A binder for the lipoprotein-releasing system ATP-binding protein Lol from Fokinia faced a surface of mixed chemistry. Aliphatic and aromatic side chains lay among charged groups and exposed loop backbone, so covering the nonpolar parts risked burying polar atoms without partners. All structures here were modeled, and every effect on binding is a prediction drawn from them, not a measurement.

The target sequence was: MILLKNLQKKIDDQKSILKNVSFSVPRGNITAIVGPSGSGKSTLLQIIGLLDTPTSGELLLDGIQCNAKNDSTVTIMRKKMIGFIYQFHYLLSGFTALENLLIPMKIKAEDADKDVALSILQKFDLAHKKNVVVDKLSGGEKQRVAVARGLVNSPKIIIADEPTGSLDRQNADRVFEVLLETARNDNATIIIATHDDNIARSCDQVFLLSDGYLTKA

The starting minibinder, of 88 residues, was: MSEEEIKKMLQSQVDFFKFMLGIEYSEDMIEALLDILIKYNKKPDGEDAQKNLFNELKEVYEKNGVEQEDYLIIVAVMVEKFYEFKRQ

Co-folded model of the target and the binder:
Amino acid sequence: MILLKNLQKKIDDQKSILKNVSFSVPRGNITAIVGPSGSGKSTLLQIIGLLDTPTSGELLLDGIQCNAKNDSTVTIMRKKMIGFIYQFHYLLSGFTALENLLIPMKIKAEDADKDVALSILQKFDLAHKKNVVVDKLSGGEKQRVAVARGLVNSPKIIIADEPTGSLDRQNADRVFEVLLETARNDNATIIIATHDDNIARSCDQVFLLSDGYLTKA
Amino acid sequence: MSEEEIKKMLQSQVDFFKFMLGIEYSEDMIEALLDILIKYNKKPDGEDAQKNLFNELKEVYEKNGVEQEDYLIIVAVMVEKFYEFKRQ
Repeated sequence: MILLKNLQKKIDDQKSILKNVSFSVPRGNITAIVGPSGSGKSTLLQIIGLLDTPTSGELLLDGIQCNAKNDSTVTIMRKKMIGFIYQFHYLLSGFTALENLLIPMKIKAEDADKDVALSILQKFDLAHKKNVVVDKLSGGEKQRVAVARGLVNSPKIIIADEPTGSLDRQNADRVFEVLLETARNDNATIIIATHDDNIARSCDQVFLLSDGYLTKA
Repeated sequence: MSEEEIKKMLQSQVDFFKFMLGIEYSEDMIEALLDILIKYNKKPDGEDAQKNLFNELKEVYEKNGVEQEDYLIIVAVMVEKFYEFKRQ
């Protein structure tokens, strides 16, 4: 599902964040990326998520070569295939929990099914707050909305950058369990950057990113 | 709405579309969007104002290379919510 060949990302002419990254994530696989802060995990995930471009190397998603020079193909794949979950929620301020799910559905899908959005909110115990403006939600509730948003379009690929890093242990474990269950039911492929050993142990593969190199942990 | 409230609303939407859709925003682009929203905050509401606001925002996205299939929905969301807040 995800294949990287000799991927490099440079900050400038002298400094590389990713030096030579090659690996694969099979379809339906749940893969963790671990490593110290500043090791390049977020940069790697943004490249795989088609939000950033590599300096060199190849990225294939579902056997399709993703090239920054082909913006139409990249836009379609990002819209149709990829769900994003970040440590910072990036919710639309002034919009309700439900609206925060419906807007990306309208942009990414031909049809925004309100019942699908409500079903996902219910899985995260937020259906009763569907009409609450997100500014009034707790930090934990905001993050649960953000996770639900990442799942709402049934993406083939889920990219999660510290998806529970803002939550306490009990909430983090519960949110991760719902995320995995929902993704496995859809046979989604997941790549997760995390420092949480419990999350990493629950994944099918674990890789260490250190000093710009990725190795199997 | 105050100019601070407009700025916060715009930044929230910019962050959302950048991180969810990969839309690239320059400082000049953000400032152009902000200036347009501030201008229309001072104008009377109405169907003509909404259409003009939509077209001015659309032109900023179009000038900055954003595809039509993306910016039409983005701009529609911006206009709709802008007037909802303005009426409060």

The binder met the target mainly through its first helix, which included Ser12 to Leu21, and its fourth, which included Asp70 to Phe85. Every change was made to the binder, and each design was built on and compared with the current lead, initially the starting sequence.

With Phe16Tyr/Phe19Ile/Leu21Trp/Lys81Gln, computed binding went down sharply. Binder Phe16 had rested against target Leu92, Ile103, Pro104 and Arg149, while Phe19 and Leu21 had made backbone hydrogen bonds and Lys81 had paired with target Glu99. No reliable pose emerged, so no single change could be blamed.

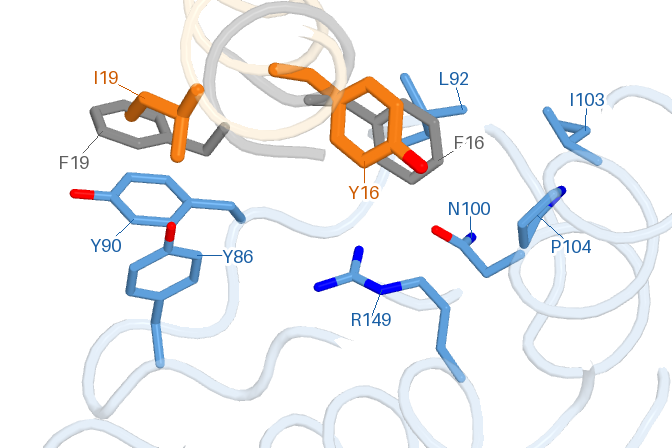
Phe16Tyr and Phe19Ile near target Tyr86, Tyr90 and Leu92, with old side chains gray, new ones orange and target residues blue. Throughout, dashed lines are the polar contacts of just the one model drawn; the text follows the consensus of the predictions, so the two can differ.

Ser12Gln/Glu69Asp also sent computed binding far down. Binder Ser12 had hydrogen-bonded to the backbone of target Leu91 and Ser93, and Glu69 had formed a salt bridge with target Lys79. Altered reach might have spoiled either interaction, but the placement was too uncertain to tell.

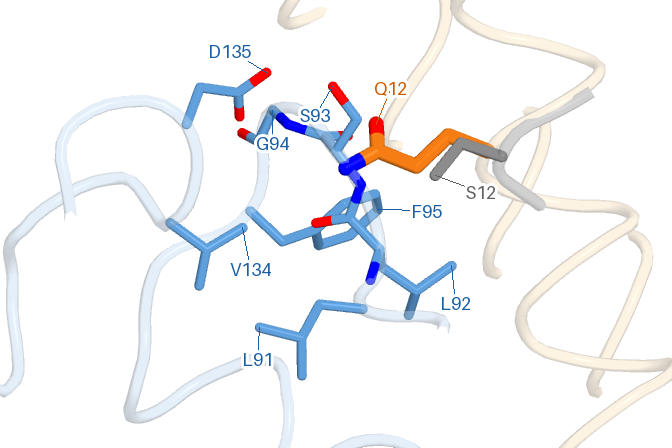
Ser12Gln, laid onto the earlier pose, beside target Leu91 and Ser93.

Leu21Met/Val77Ala raised computed binding and became the current lead. Binder Met21 preserved the backbone hydrogen bond to target Arg78 and the contact with Ile107. Ala77 still touched target Phe95 but no longer reached Ile103. Elsewhere, binder Met20 gained target Tyr86, while Phe16 and Phe17 lost some packing. This exchange did not clearly explain the improvement.

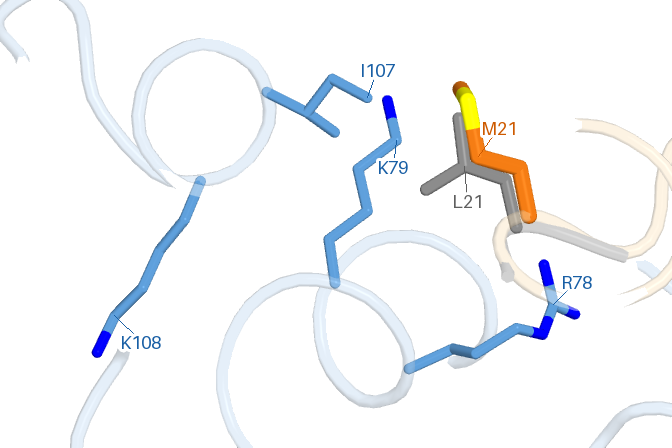
Leu21Met beside target Arg78 and Ile107.

Computed binding fell steeply with Ser12Tyr/Phe17Leu/Phe19Glu/Glu69Pro. Binder Phe17 and Glu69 only grazed the target in the current lead, whereas Ser12 bonded to target Ser93 and Phe19 lay against Tyr86 and Tyr90. Bulk at 12 or charge at 19 were plausible causes, though no dependable pose was found.

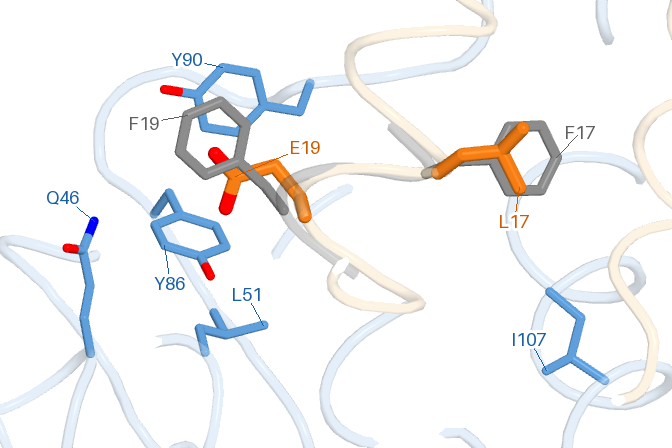
Phe19Glu and Phe17Leu, laid onto the earlier pose, with target Tyr86, Tyr90 and Ile107.

Lys8Pro/Gln13Phe/Lys18Ala/Phe19Trp lowered computed binding greatly and left the pose unresolved. It removed the charge with which binder Lys8 paired with target Asp135 and enlarged the side chains facing target Leu92 and Tyr86. Proline, lacking an amide hydrogen, may also have disturbed the first helix.

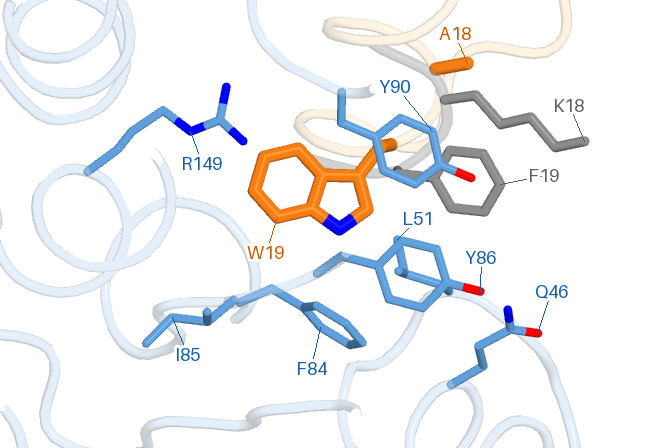
Phe19Trp and Lys18Ala near target Leu51, Tyr86 and Tyr90.

Under Lys8Arg/Met20Val/Met21Trp/Phe85Leu, computed binding went down. Binder Arg8 failed to keep the salt bridge despite its charge, and the shorter Val20 hardly reached target Phe84 and Arg149. Trp21 retained target Ile107 but lost the bond to target Arg78, and Leu85 left target Gly94. Any of these losses could have contributed.

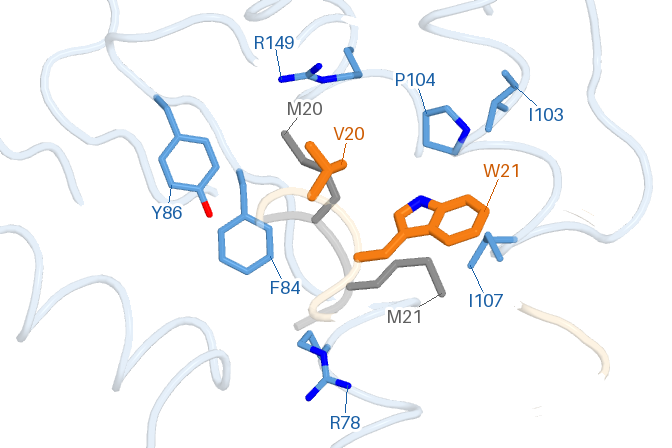
Met21Trp and Met20Val among target Arg78, Phe84, Ile107 and Arg149.

Phe19Glu alone reduced computed binding. The binder's phenyl ring had packed against target Tyr86 and Tyr90, and a carboxylate there would probably have been costly to strip of water. The pose was too uncertain to confirm this.

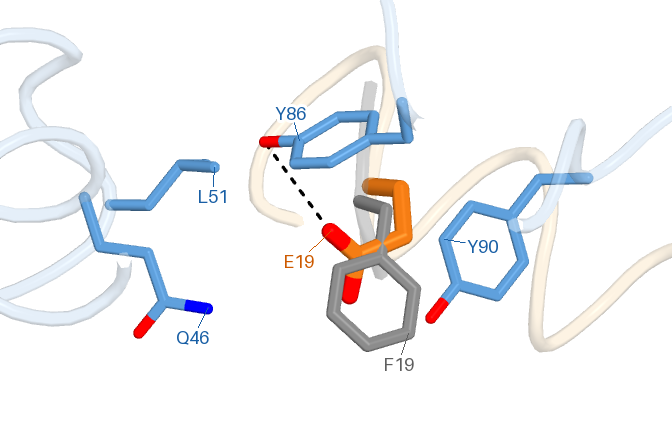
Phe19Glu beside target Tyr86 and Tyr90.

Computed binding likewise went down with Phe19Ile. Isoleucine still touched both target tyrosines, but its backbone no longer bonded to Tyr86. Binder Met20 lost target Phe84, Tyr86 and Arg149, while Phe16 and Phe17 gained packing around target Ile103 to Ile107. The branched side chain may have changed how the helix sat.

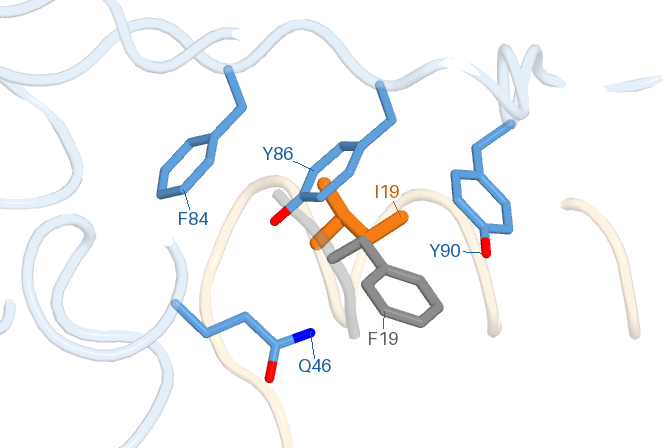
Phe19Ile near target Phe84, Tyr86 and Tyr90.

Phe19Leu brought computed binding down too, with no trustworthy pose. Nonpolar character alone evidently did not reproduce the fit of binder Phe19 against target Tyr86 and Tyr90.

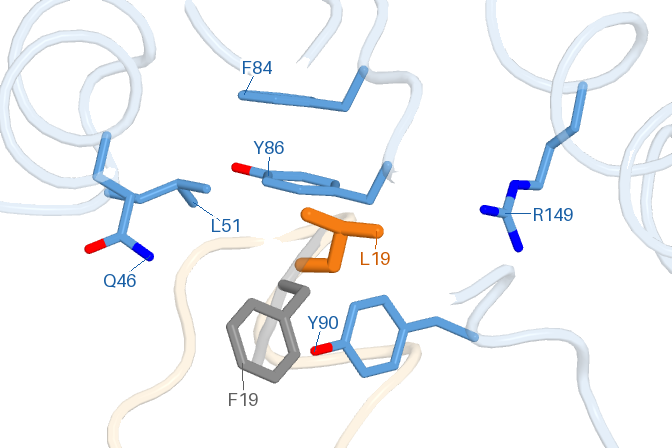
Phe19Leu near target Tyr86, Tyr90 and Arg149.

With Gln13Tyr/Lys18Phe/Glu69Ser/Lys81Glu, computed binding declined. The contacts at binder positions 13, 18 and 69 were essentially unaltered. Glu81 still lay against target Phe95 but lost the bond to the Gly94 backbone and the salt bridge with Glu99. Placing like charges together was a likely penalty, although it was not tested separately.

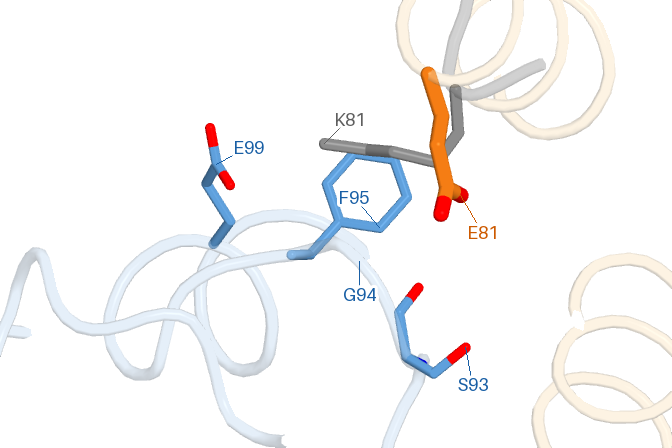
Lys81Glu beside target Gly94, Phe95 and Glu99.

Lys8Ile/Asp15Glu decreased computed binding. Binder Glu15 packed against target Tyr90 as aspartate had, but Ile8 could not pair with target Asp135, and binder Phe16 slipped off target Ile103. The missing salt bridge offered one reasonable explanation.

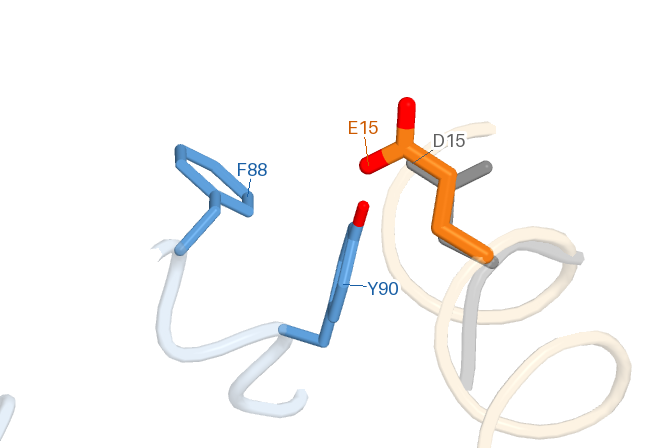
Asp15Glu beside target Phe88 and Tyr90.

Met78Arg drove computed binding far up and became the current lead. Binder Met78 had made no lasting contact, whereas the arginine hydrogen-bonded to the backbone of target Ser93 and lay against Phe95. Its long chain and terminal donors seemed well suited to a ring beside an exposed carbonyl. Binder Gln68, Asp70 and Ile74 also gained packing on target Thr75, Ile107 and Ile103, respectively, though Lys81 gave up its bond to target Gly94.

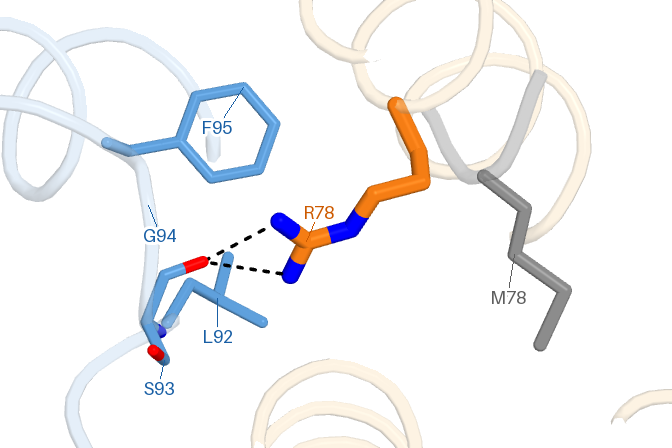
Met78Arg beside target Ser93 and Phe95.

Computed binding rose again with Gln13Asp/Phe16Tyr/Phe19Ala/Ser26Thr, which was carried forward as the current lead. Binder Tyr16 kept target Leu92 and reached Arg149, which binder Met20 relinquished. Asp13 only brushed target Leu92, and Thr26 made no stable contact. Ala19 retained both target tyrosines and the backbone bond to Tyr86, so a ring was dispensable in this setting. A methyl group perhaps allowed a close approach that the branched replacements had hindered, but credit could not be assigned to any one change.

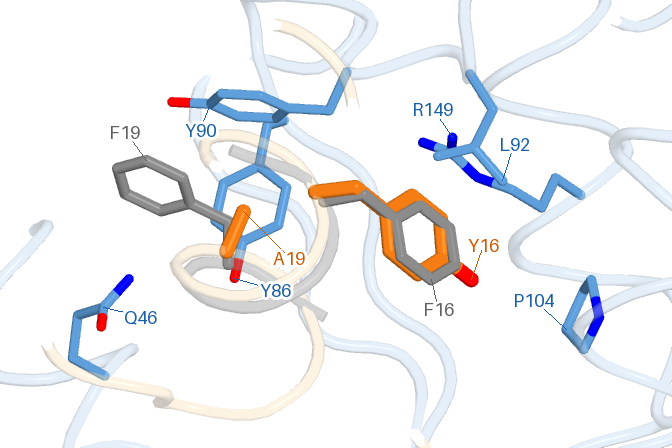
Phe19Ala and Phe16Tyr among target Tyr86, Tyr90, Leu92 and Arg149.

Ser12Asn/Met20Val/Glu67Phe/Arg78Gln cut computed binding severely, and the binder shifted. Gln78 lost the arginine's hold on target Ser93 and Phe95, and Val20 moved from target Phe84 and Tyr86 to Pro104 and Arg149. The salt bridges of binder Lys8 and Lys81 also disappeared. New hydrogen bonds from Asn12 and packing of Phe67 on target Thr75 apparently could not compensate.

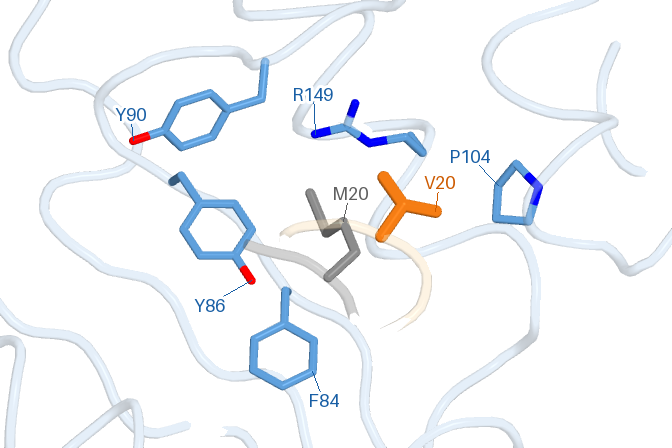
Met20Val among target Phe84, Tyr86, Pro104 and Arg149.

Ser12Tyr/Glu67Tyr/Gln68Leu/Arg78Leu produced another large fall in computed binding, with no credible pose. Binder positions 67 and 68 had been peripheral, but Ser12 and Arg78 had both bonded to the backbone of target Ser93. Losing those interactions was the more plausible cause.

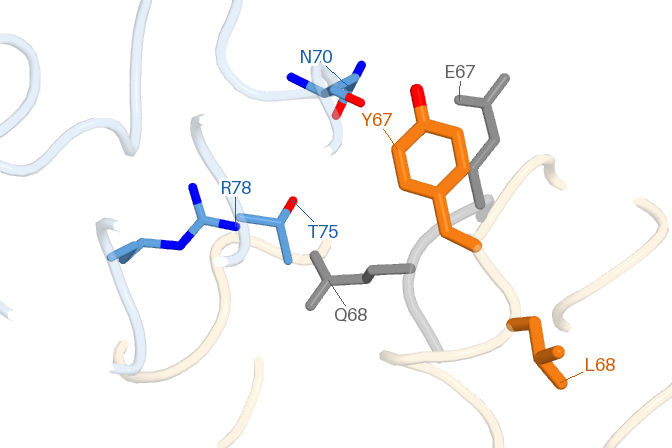
Glu67Tyr and Gln68Leu, laid onto the earlier pose, near target Asn70, Thr75 and Arg78.

Met21Leu left computed binding about level, and the current lead was retained. Leucine kept the backbone bond to target Arg78, although its packing on Ile107 lapsed, as did that of binder Tyr16 on target Arg149. Neither lost contact appeared essential.

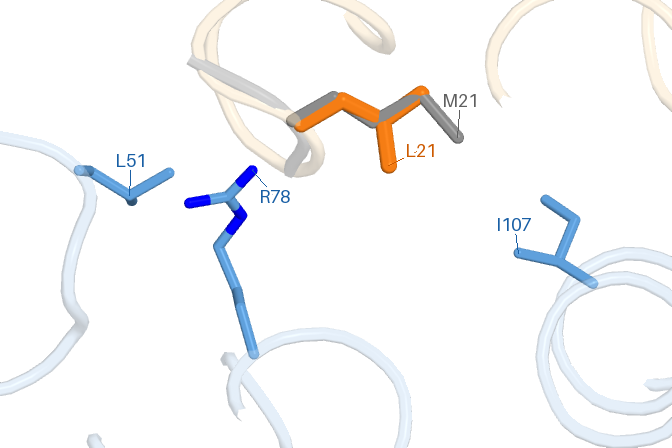
Met21Leu beside target Arg78 and Ile107.

Ala77Leu made little difference to computed binding and was not adopted. The larger binder side chain reached target Ile103 as well as Phe95, so added nonpolar contact here brought no evident benefit.

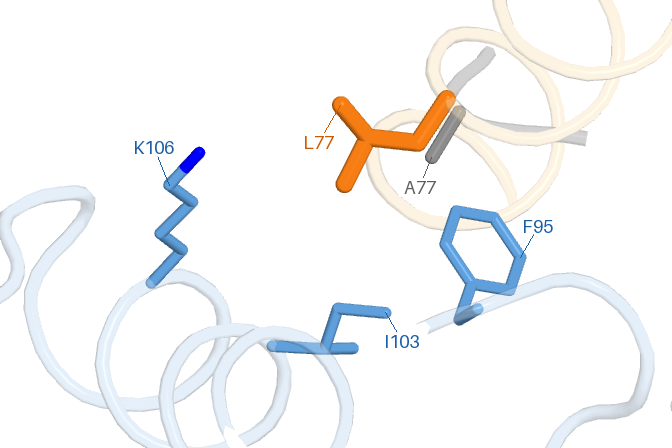
Ala77Leu beside target Phe95 and Ile103.

With Tyr16Phe/Ala19Leu/Ala77Ile/Lys81Gln, computed binding went down sharply. Binder Phe16 and Ile77 gained nonpolar contacts, but Leu19 lost the backbone bond to target Tyr86, and Met20 left target Phe84 and Tyr86, as it had with Ile19. Gln81 bonded to target Gly94 but forfeited the Glu99 salt bridge, and binder Lys8 lost target Asp135. The extra packing seemingly did not repay these losses.

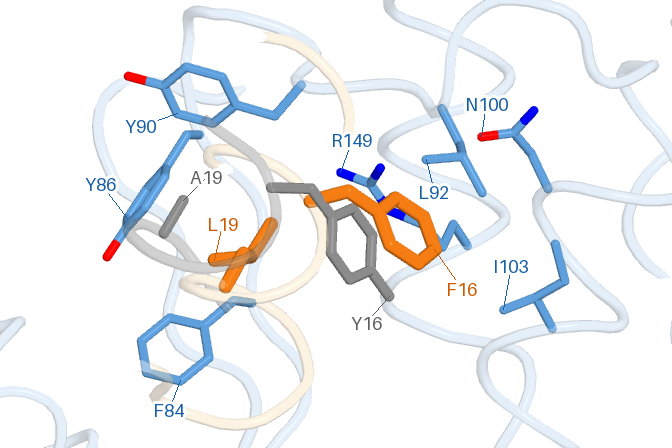
Tyr16Phe and Ala19Leu among target Tyr86, Tyr90, Leu92 and Ile103.

The best design overall therefore carried Gln13Asp/Phe16Tyr/Phe19Ala/Leu21Met/Ser26Thr/Val77Ala/Met78Arg. Its computed binding stood far above that of the start, and its interface was modeled with confidence.

Its sequence was: MSEEEIKKMLQSDVDYFKAMMGIEYTEDMIEALLDILIKYNKKPDGEDAQKNLFNELKEVYEKNGVEQEDYLIIVAARVEKFYEFKRQ

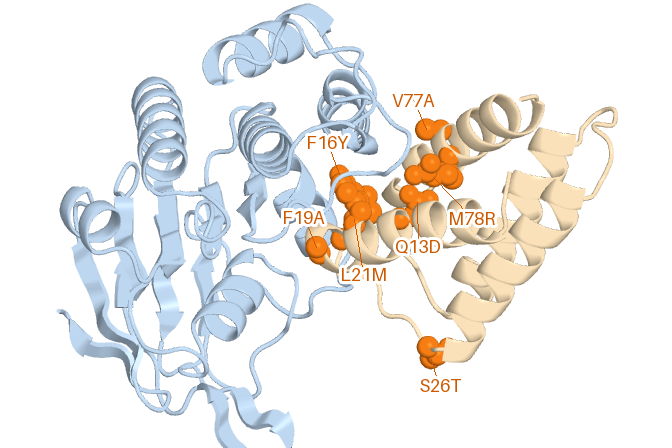
The whole final complex, with the target pale blue, the binder pale orange and side chains differing from the start as orange spheres.

The predictions favored a binder that combined nonpolar packing with well-placed hydrogen bonds to the target backbone. The clearest preference was for arginine at binder position 78, spanning target Ser93 and Phe95. On the first helix, the favored arrangement had a small polar Ser12 at target Ser93, an aromatic residue at 16 against target Leu92, and a long, flexible Met20 over target Phe84 and Tyr86. Alanine or phenylalanine at 19 preserved the backbone bond to target Tyr86, and methionine or leucine at 21 preserved that to target Arg78. On the fourth helix, Ile73 and Ile74 covered target Ile107, and position 77 accepted alanine or leucine.

Around this core, the models favored complementary charges, with binder Lys8, Glu24, Asp70 and Lys81 facing target Asp135, Lys69, Lys79 and Glu99, respectively, although these pairs were never tested singly. They disfavored glutamate, isoleucine and leucine at binder position 19. On the weaker evidence of combined changes, they also argued against enlarging Ser12, shortening Met20, replacing either lysine or the binder's Arg78, and adding nonpolar bulk at the expense of polar contacts.